The target is a nucleotidyltransferase family protein from Anaerolineae.

Target sequence: MTNSLKVVIPMAGWGTRMRPHTWSKPKPLVSVAGKTSLEHLLDMFKTLPNPENTEFVFIVGPYLGELQVPPFIKENYPNLKAHFVTQSEMKGQSHALWLAREYLQGPMIMCFSDTLMETDFSFLAKEQADGVAWVMPVEDPRRFGVAEVGSDGWVTRFIEKPKSLENNLVVVGCYYLQSAERLLAAIDEQMKKA

Starting nanobody sequence: QVQLVESGGGLVQPGGSLRLSCAASRSIRSGNEVGWYRQAPGKERESVASHQFMQSAKYADSVKGRFTISRDNAKNTVYLQMNSLKPEDTAVYYCTTYDFRDKERSWGQGTQVTVSS

Predicted starting complex, target first:
Amino acid sequence: MTNSLKVVIPMAGWGTRMRPHTWSKPKPLVSVAGKTSLEHLLDMFKTLPNPENTEFVFIVGPYLGELQVPPFIKENYPNLKAHFVTQSEMKGQSHALWLAREYLQGPMIMCFSDTLMETDFSFLAKEQADGVAWVMPVEDPRRFGVAEVGSDGWVTRFIEKPKSLENNLVVVGCYYLQSAERLLAAIDEQMKKA
Amino acid sequence: QVQLVESGGGLVQPGGSLRLSCAASRSIRSGNEVGWYRQAPGKERESVASHQFMQSAKYADSVKGRFTISRDNAKNTVYLQMNSLKPEDTAVYYCTTYDFRDKERSWGQGTQVTVSS
Repeated sequence: MTNSLKVVIPMAGWGTRMRPHTWSKPKPLVSVAGKTSLEHLLDMFKTLPNPENTEFVFIVGPYLGELQVPPFIKENYPNLKAHFVTQSEMKGQSHALWLAREYLQGPMIMCFSDTLMETDFSFLAKEQADGVAWVMPVEDPRRFGVAEVGSDGWVTRFIEKPKSLENNLVVVGCYYLQSAERLLAAIDEQMKKA
Repeated sequence: QVQLVESGGGLVQPGGSLRLSCAASRSIRSGNEVGWYRQAPGKERESVASHQFMQSAKYADSVKGRFTISRDNAKNTVYLQMNSLKPEDTAVYYCTTYDFRDKERSWGQGTQVTVSS
């Protein structure tokens, strides 16, 4: 009856060479407050409605990422249904998702950021919207994308780098899509025009 | 609101084994935390074993390699297999669960384990 929920986590861009402490470990495996960044990210998903039926797709970088992330997940999350895809070239998020396309069908979450947040994913058991974006209020939204939300809770408009402070609901790097197939069709069309 | 009832405690000789059971009044989601704590006379309650969210089980250093936590979701039951028991394992053992969605922790009434020759 149902496609399992897919959680796709593009992380090949994590651990850019701007920080010396990442030379021996990819950024997802660098420790913060006694836990790796990856473990902090995965804590967000403890509220998933059906974690045993959820498939995680990790899109890792070449070399350190592809060598170290899979064994880390298998050792520390042995009951997680995990898939690993290497993005060897940094050609953006659409390219990352395209590389992972064989694993993406049905409902999905995309989580692109190592920005930590707390959220309750239990609503996904009954969510009917085609897509959901997570937002947070900030004092100065001018460096971010923001969502305008109507009184009914529906997104009416996205504004990249707004010029005023009146709309402060910044879109974070976490999205739910009811149909991975629609996303992949759009990506596939984009790839044809390249 | 999950009610937890422990069983399987008792008197055992050093080096012996016991298997504690914890029956839950309703289904425990596979991602939720299950665990065992113990409290010896005159001491504070301490964590013994836990398991949560698709992760590997975690154990107190004093019991690693001797104790194993497990669960049978079909029976709504959590287990603690205790091998190579020592007198210092003597305590009341409590089963616990934590539901990450409801942010609720539940405790059992406890079962006495006594390790004595």

All structures and binding outcomes here are predictions, with no experimental measurement behind them.

The first mutant puts phenylalanine in place of the binder's Gly31, in CDR1, and lysine in place of Arg101, in CDR3. Gly31 grazes target Pro51, while Arg101 rests against target Thr47 and Ser122. Predicted binding is reduced, so the starting design remains the running best. The mutant has no reliable pose, and neither edit can be singled out.

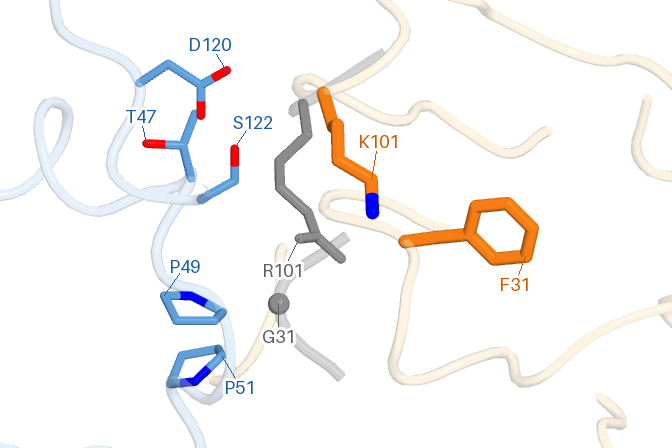
Lysine in place of Arg101 and phenylalanine in place of Gly31 are overlaid on the earlier pose, with old side chains gray, new ones orange, and target residues including Thr47, Pro51 and Ser122 blue. These views use one predicted model apiece and draw its polar contacts as dashes; the description keeps to bonds found in a majority of the models.

In CDR2, the next mutant has arginine in place of Phe53 and glycine in place of Gln55. Phe53 lies against target Phe45, Lys46, Pro51 and Tyr77, and Gln55 also touches that tyrosine. The calculation disfavors the pair. The new contacts are uncertain, but a positive charge may suit this largely nonpolar patch poorly, especially beside a lysine.

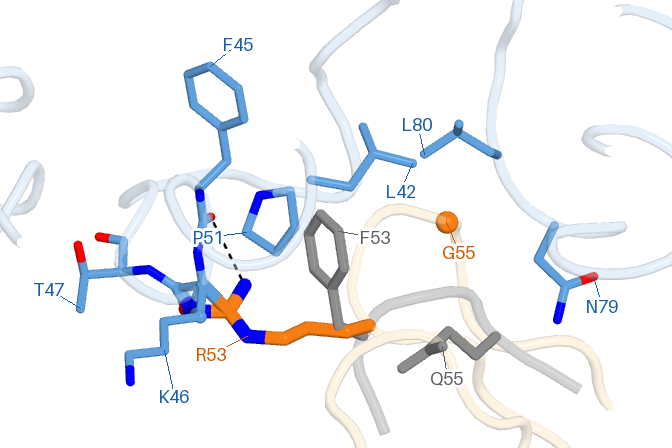
Arginine in place of Phe53 and glycine in place of Gln55 appear with target Phe45, Lys46 and Pro51.

Asparagine in place of Gln52, in CDR2, comes with glutamate in place of Arg101. The glutamine hydrogen-bonds to target Lys46, and the arginine meets target Thr47 and Ser122. This mutant is inferior to the running best by the score. It cannot be placed with confidence, so either the shorter amide or the reversed charge could be responsible.

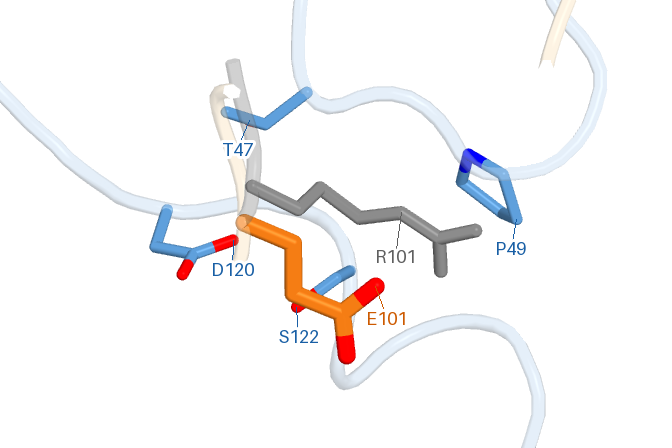
Glutamate in place of Arg101 is shown with target Thr47, Asp120 and Ser122.

Another mutant carries aspartate in place of Gly31, at the edge of target Pro51, and isoleucine in place of Phe53, whose contacts include target Phe45 and Tyr77. The combination is expected to reduce affinity. No dependable pose emerges, though a branched aliphatic side chain may cover this surface less well than a flat ring.

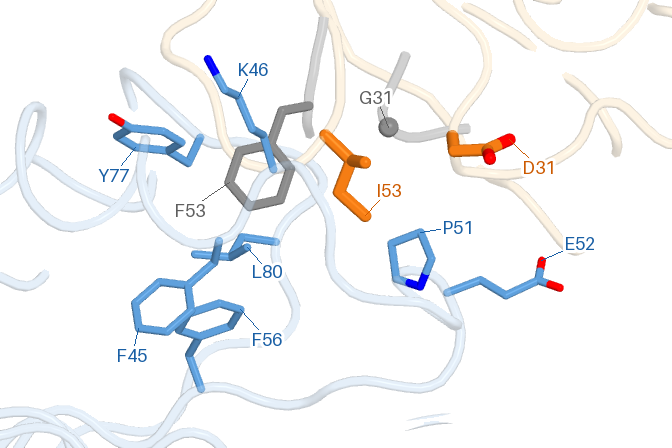
Isoleucine in place of Phe53 and aspartate in place of Gly31 appear with target Phe45, Pro51, Glu52 and Tyr77.

Isoleucine in place of Ser30, in CDR1, is paired with leucine in place of Phe100, in CDR3. Ser30 touches and hydrogen-bonds to target Glu52, and Phe100 leans on target Lys46. The modelled interface deteriorates. Its geometry is unresolved, but isoleucine has no polar group to offer the glutamate, and leucine may cover the lysine less fully.

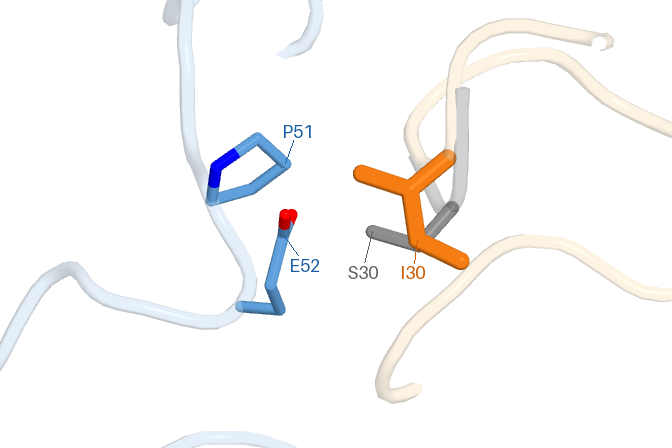
Isoleucine in place of Ser30 is overlaid on the earlier pose beside target Pro51 and Glu52.

The next edits are isoleucine in place of Met54, in CDR2, and tyrosine in place of Arg101. Met54 contacts target Pro51, Glu52, Asn79 and Leu80, and shares a backbone hydrogen bond with that asparagine. Arg101 sits on target Thr47 and Ser122. Predicted binding is reduced, and there are no trustworthy contacts to explain why.

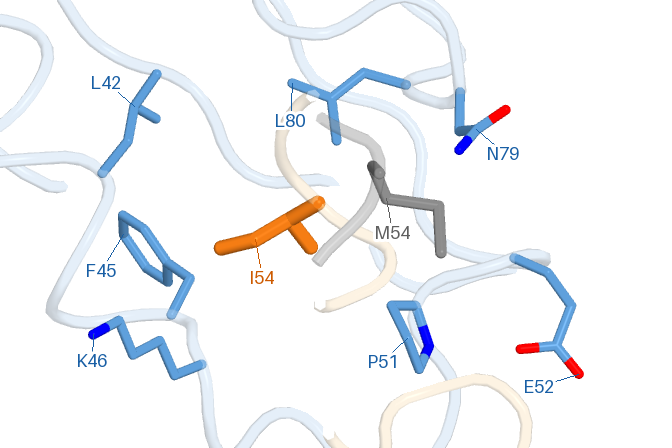
Isoleucine in place of Met54 is shown with target Pro51, Glu52, Asn79 and Leu80.

Serine in place of Gly31 accompanies threonine in place of Ser56, in CDR2. Gly31 brushes target Pro51, while Ser56 touches target Pro78 and makes a backbone hydrogen bond with target Asn76. The mutant is disfavored by the calculation and has no clear placement. Both edits add bulk, which one or both loops may accommodate poorly.

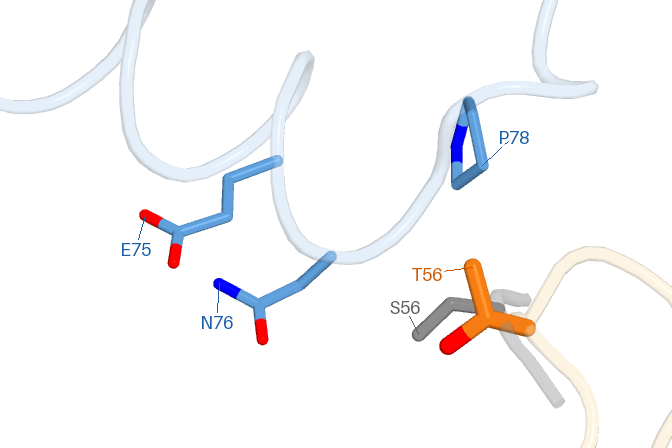
Threonine in place of Ser56 appears with target Glu75, Asn76 and Pro78.

Tyrosine in place of His51, in CDR2, is combined with isoleucine in place of Met54. His51 only skims target Asn79, whereas Met54 bonds to its backbone and reaches target Pro51, Glu52 and Leu80. The result is inferior by the score, with no credible pose. Both mutants carrying Ile54 lose ground, hinting that branching near the backbone is unwelcome there, although neither isolates that edit.

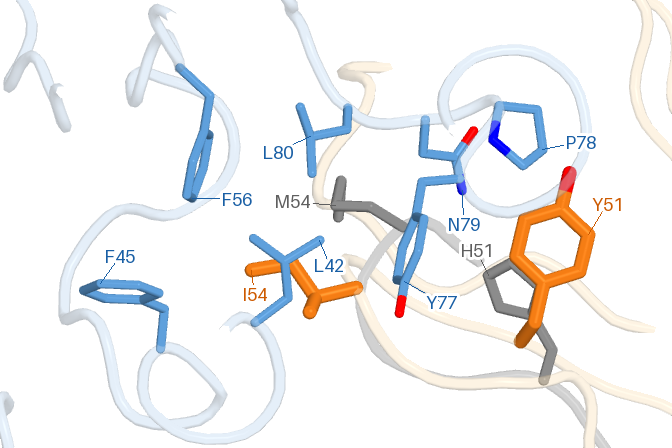
Isoleucine in place of Met54 and tyrosine in place of His51 appear with target Tyr77, Asn79 and Leu80.

A further mutant has glutamate in place of Gln52 and proline in place of Ser56. The old residues hydrogen-bond to target Lys46 and the backbone of target Asn76, respectively. These edits are expected to reduce affinity, leaving the starting design as the running best. The pose is too uncertain to show whether the new glutamate pairs with the lysine. Proline lacks a backbone NH and restricts the loop, which may contribute to the loss.

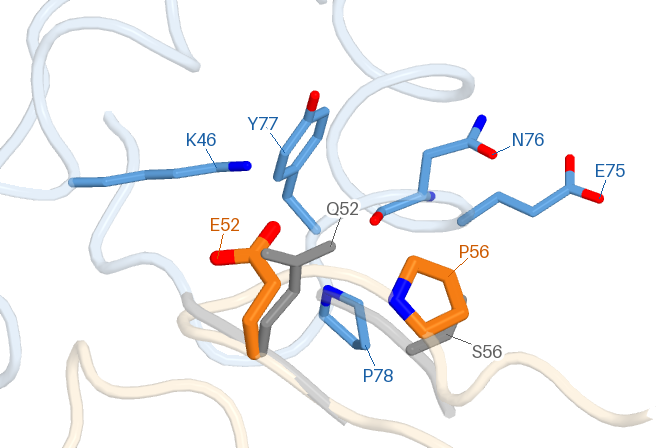
Proline in place of Ser56 and glutamate in place of Gln52 are shown with target Lys46, Asn76 and Pro78.

Glycine in place of Ser56 is tried with tyrosine in place of Arg101. The serine engages target Asn76 and Pro78, and the arginine target Thr47 and Ser122. Predicted binding is improved, and both edits enter the running best. Tyr101 lies against target Asp120, while Gly56 just grazes target Asn79. Binder Met54 leaves target Pro51 and gains target Leu42, Lys46 and Tyr77, and binder Gln52 loses its hydrogen bond to that lysine. Glycine may let CDR2 settle differently, but the credit cannot be divided, since the earlier mutant with Tyr101 also carries Ile54.

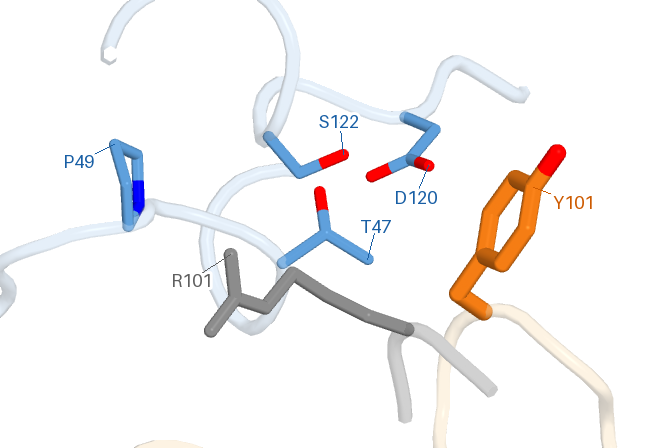
Tyrosine in place of Arg101 appears with target Thr47, Asp120 and Ser122.

On this background come lysine in place of Ser30 and phenylalanine in place of Met54. Ser30 hydrogen-bonds to target Glu52, and Met54 sits among target Leu42, Lys46, Tyr77 and Leu80. The modelled interface improves greatly, and both edits are carried forward. Lys30 forms a salt bridge with target Glu52 and rests on target Pro51. Phe54 contacts target Lys46, Pro51, Phe56 and Leu80, keeping the backbone bond to target Asn79. In CDR3, Phe100 gains target Asp43 and Tyr101 gains target Thr119. Charge pairing and a rigid ring on a nonpolar patch could both contribute.

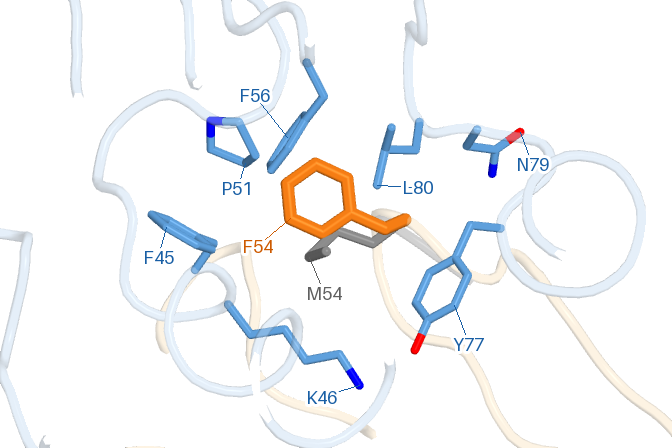
Phenylalanine in place of Met54 is shown with target Lys46, Pro51, Phe56 and Leu80.

The next mutant has isoleucine in place of Arg29, in CDR1, and leucine in place of Phe100. In the running best, Arg29 forms a salt bridge with target Asp120, and Phe100 covers target Asp43 and Lys46. The calculation strongly disfavors the mutant. Ile29 makes only glancing contact with target Lys46 and Thr47, and Leu100 keeps the lysine but loses target Asp43. The missing salt bridge and reduced packing are both plausible causes.

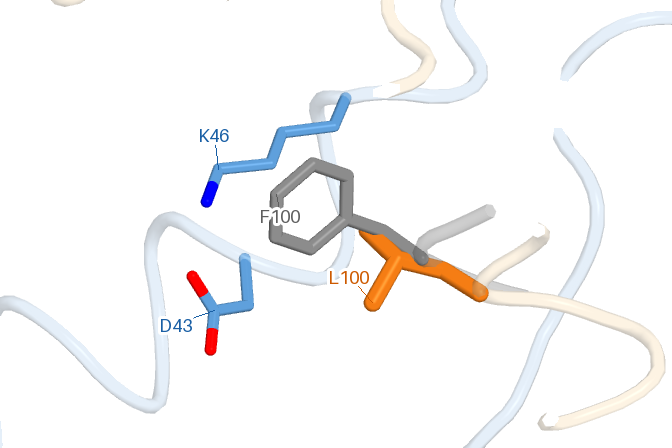
Leucine in place of Phe100 appears with target Asp43 and Lys46.

Leucine in place of Phe54 is paired with tyrosine in place of Phe100. Phe54 meets target Lys46, Pro51, Phe56 and Leu80, and Phe100 meets target Asp43 and Lys46. Predicted binding is sharply reduced, and neither edit is kept. Leu54 touches target Phe45, Lys46 and Tyr77 and lacks the backbone bond to target Asn79, while Tyr100 retains only the lysine. Leucine may seat CDR2 less well, and the added hydroxyl may fit poorly near target Asp43.

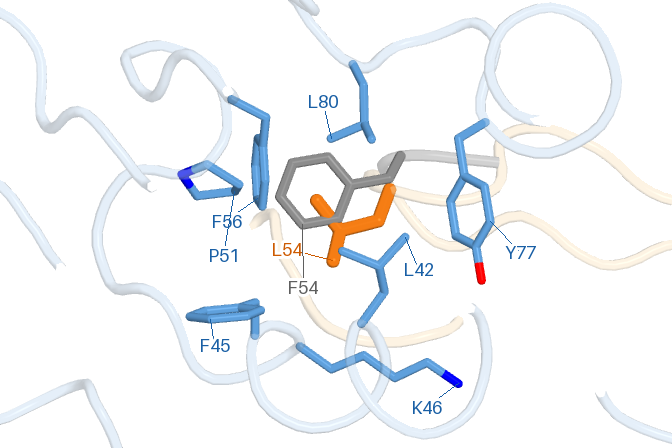
Leucine in place of Phe54 is shown with target Phe45, Lys46, Phe56 and Tyr77.

Glycine in place of Gln52 comes with phenylalanine in place of Tyr101. Gln52 leans on target Lys46, and Tyr101 spans target Glu118, Thr119 and Asp120. The mutant is far inferior to the running best by the score. Gly52 scarcely reaches target Asn79, and Phe101 holds only target Asp120. The hydroxyl may help seat the ring on this polar stretch, though losing the glutamine side chain could matter as much.

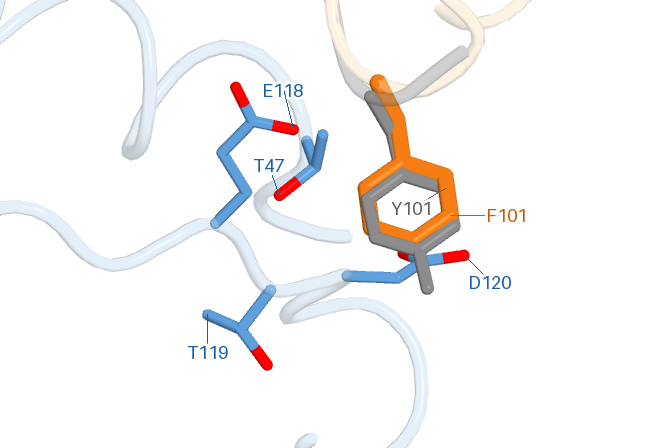
Phenylalanine in place of Tyr101 appears with target Glu118, Thr119 and Asp120.

Phenylalanine in place of Gly31 is combined with arginine in place of Gln55. Gly31 now lightly touches target Lys46, while Gln55 hydrogen-bonds to that lysine and rests on target Tyr77. The pair is expected to reduce affinity greatly, and the running best stands. No reliable pose results, but arginine cannot accept that hydrogen bond and may repel the lysine, and a ring at binder position 31 may crowd the loop.

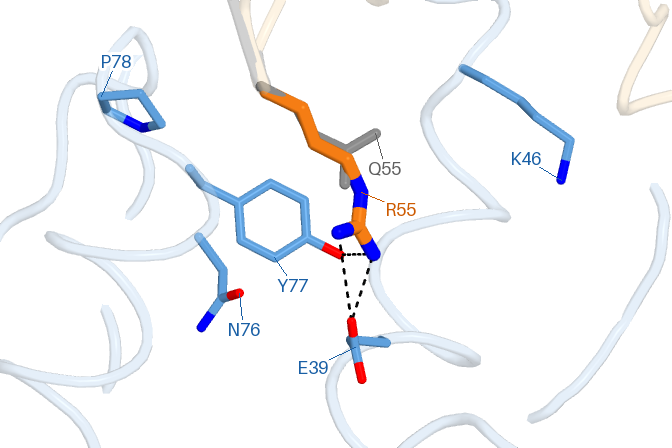
Arginine in place of Gln55 is shown with target Glu39, Lys46 and Tyr77.

The best design overall has lysine in place of Ser30, phenylalanine in place of Met54, glycine in place of Ser56 and tyrosine in place of Arg101. It is far superior to the start by the score, and its interface is predicted with confidence.

Final sequence: QVQLVESGGGLVQPGGSLRLSCAASRSIRKGNEVGWYRQAPGKERESVASHQFFQGAKYADSVKGRFTISRDNAKNTVYLQMNSLKPEDTAVYYCTTYDFYDKERSWGQGTQVTVSS

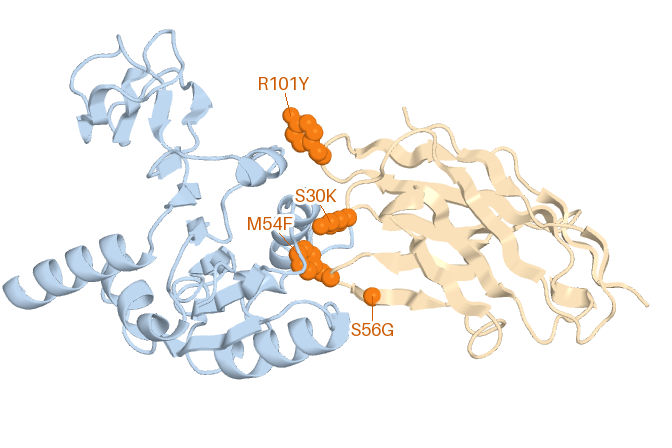
The whole final complex is shown with the target pale blue, the binder pale orange, and the side chains that differ from the start as orange spheres.

The predictions favor an aromatic CDR2 on the target's nonpolar patch. Binder Phe53 covers target Pro51 and Glu52, binder Phe54 reaches target Phe56 and Leu80, and both have backbone hydrogen bonds involving target Asn79. Around target Lys46, they favor the binder's neutral Gln52 and Gln55 and the ring of Phe100. Acidic target residues are best matched with positive side chains: target Asp120 with binder Arg29, target Glu52 with binder Lys30, and target Glu118 with binder Lys103. Tyrosine at binder position 101 suits the polar stretch from target Glu118 to Asp120, and glycine is preferred at binder positions 31 and 56.

The calculation disfavors binders that add a side chain at 31, put threonine or proline at 56, use branched aliphatic residues at 29, 30, 53, 54 or 100, or bring arginine to 53 or 55 near target Lys46. Every mutant combines two edits, so these preferences for single positions remain inferences.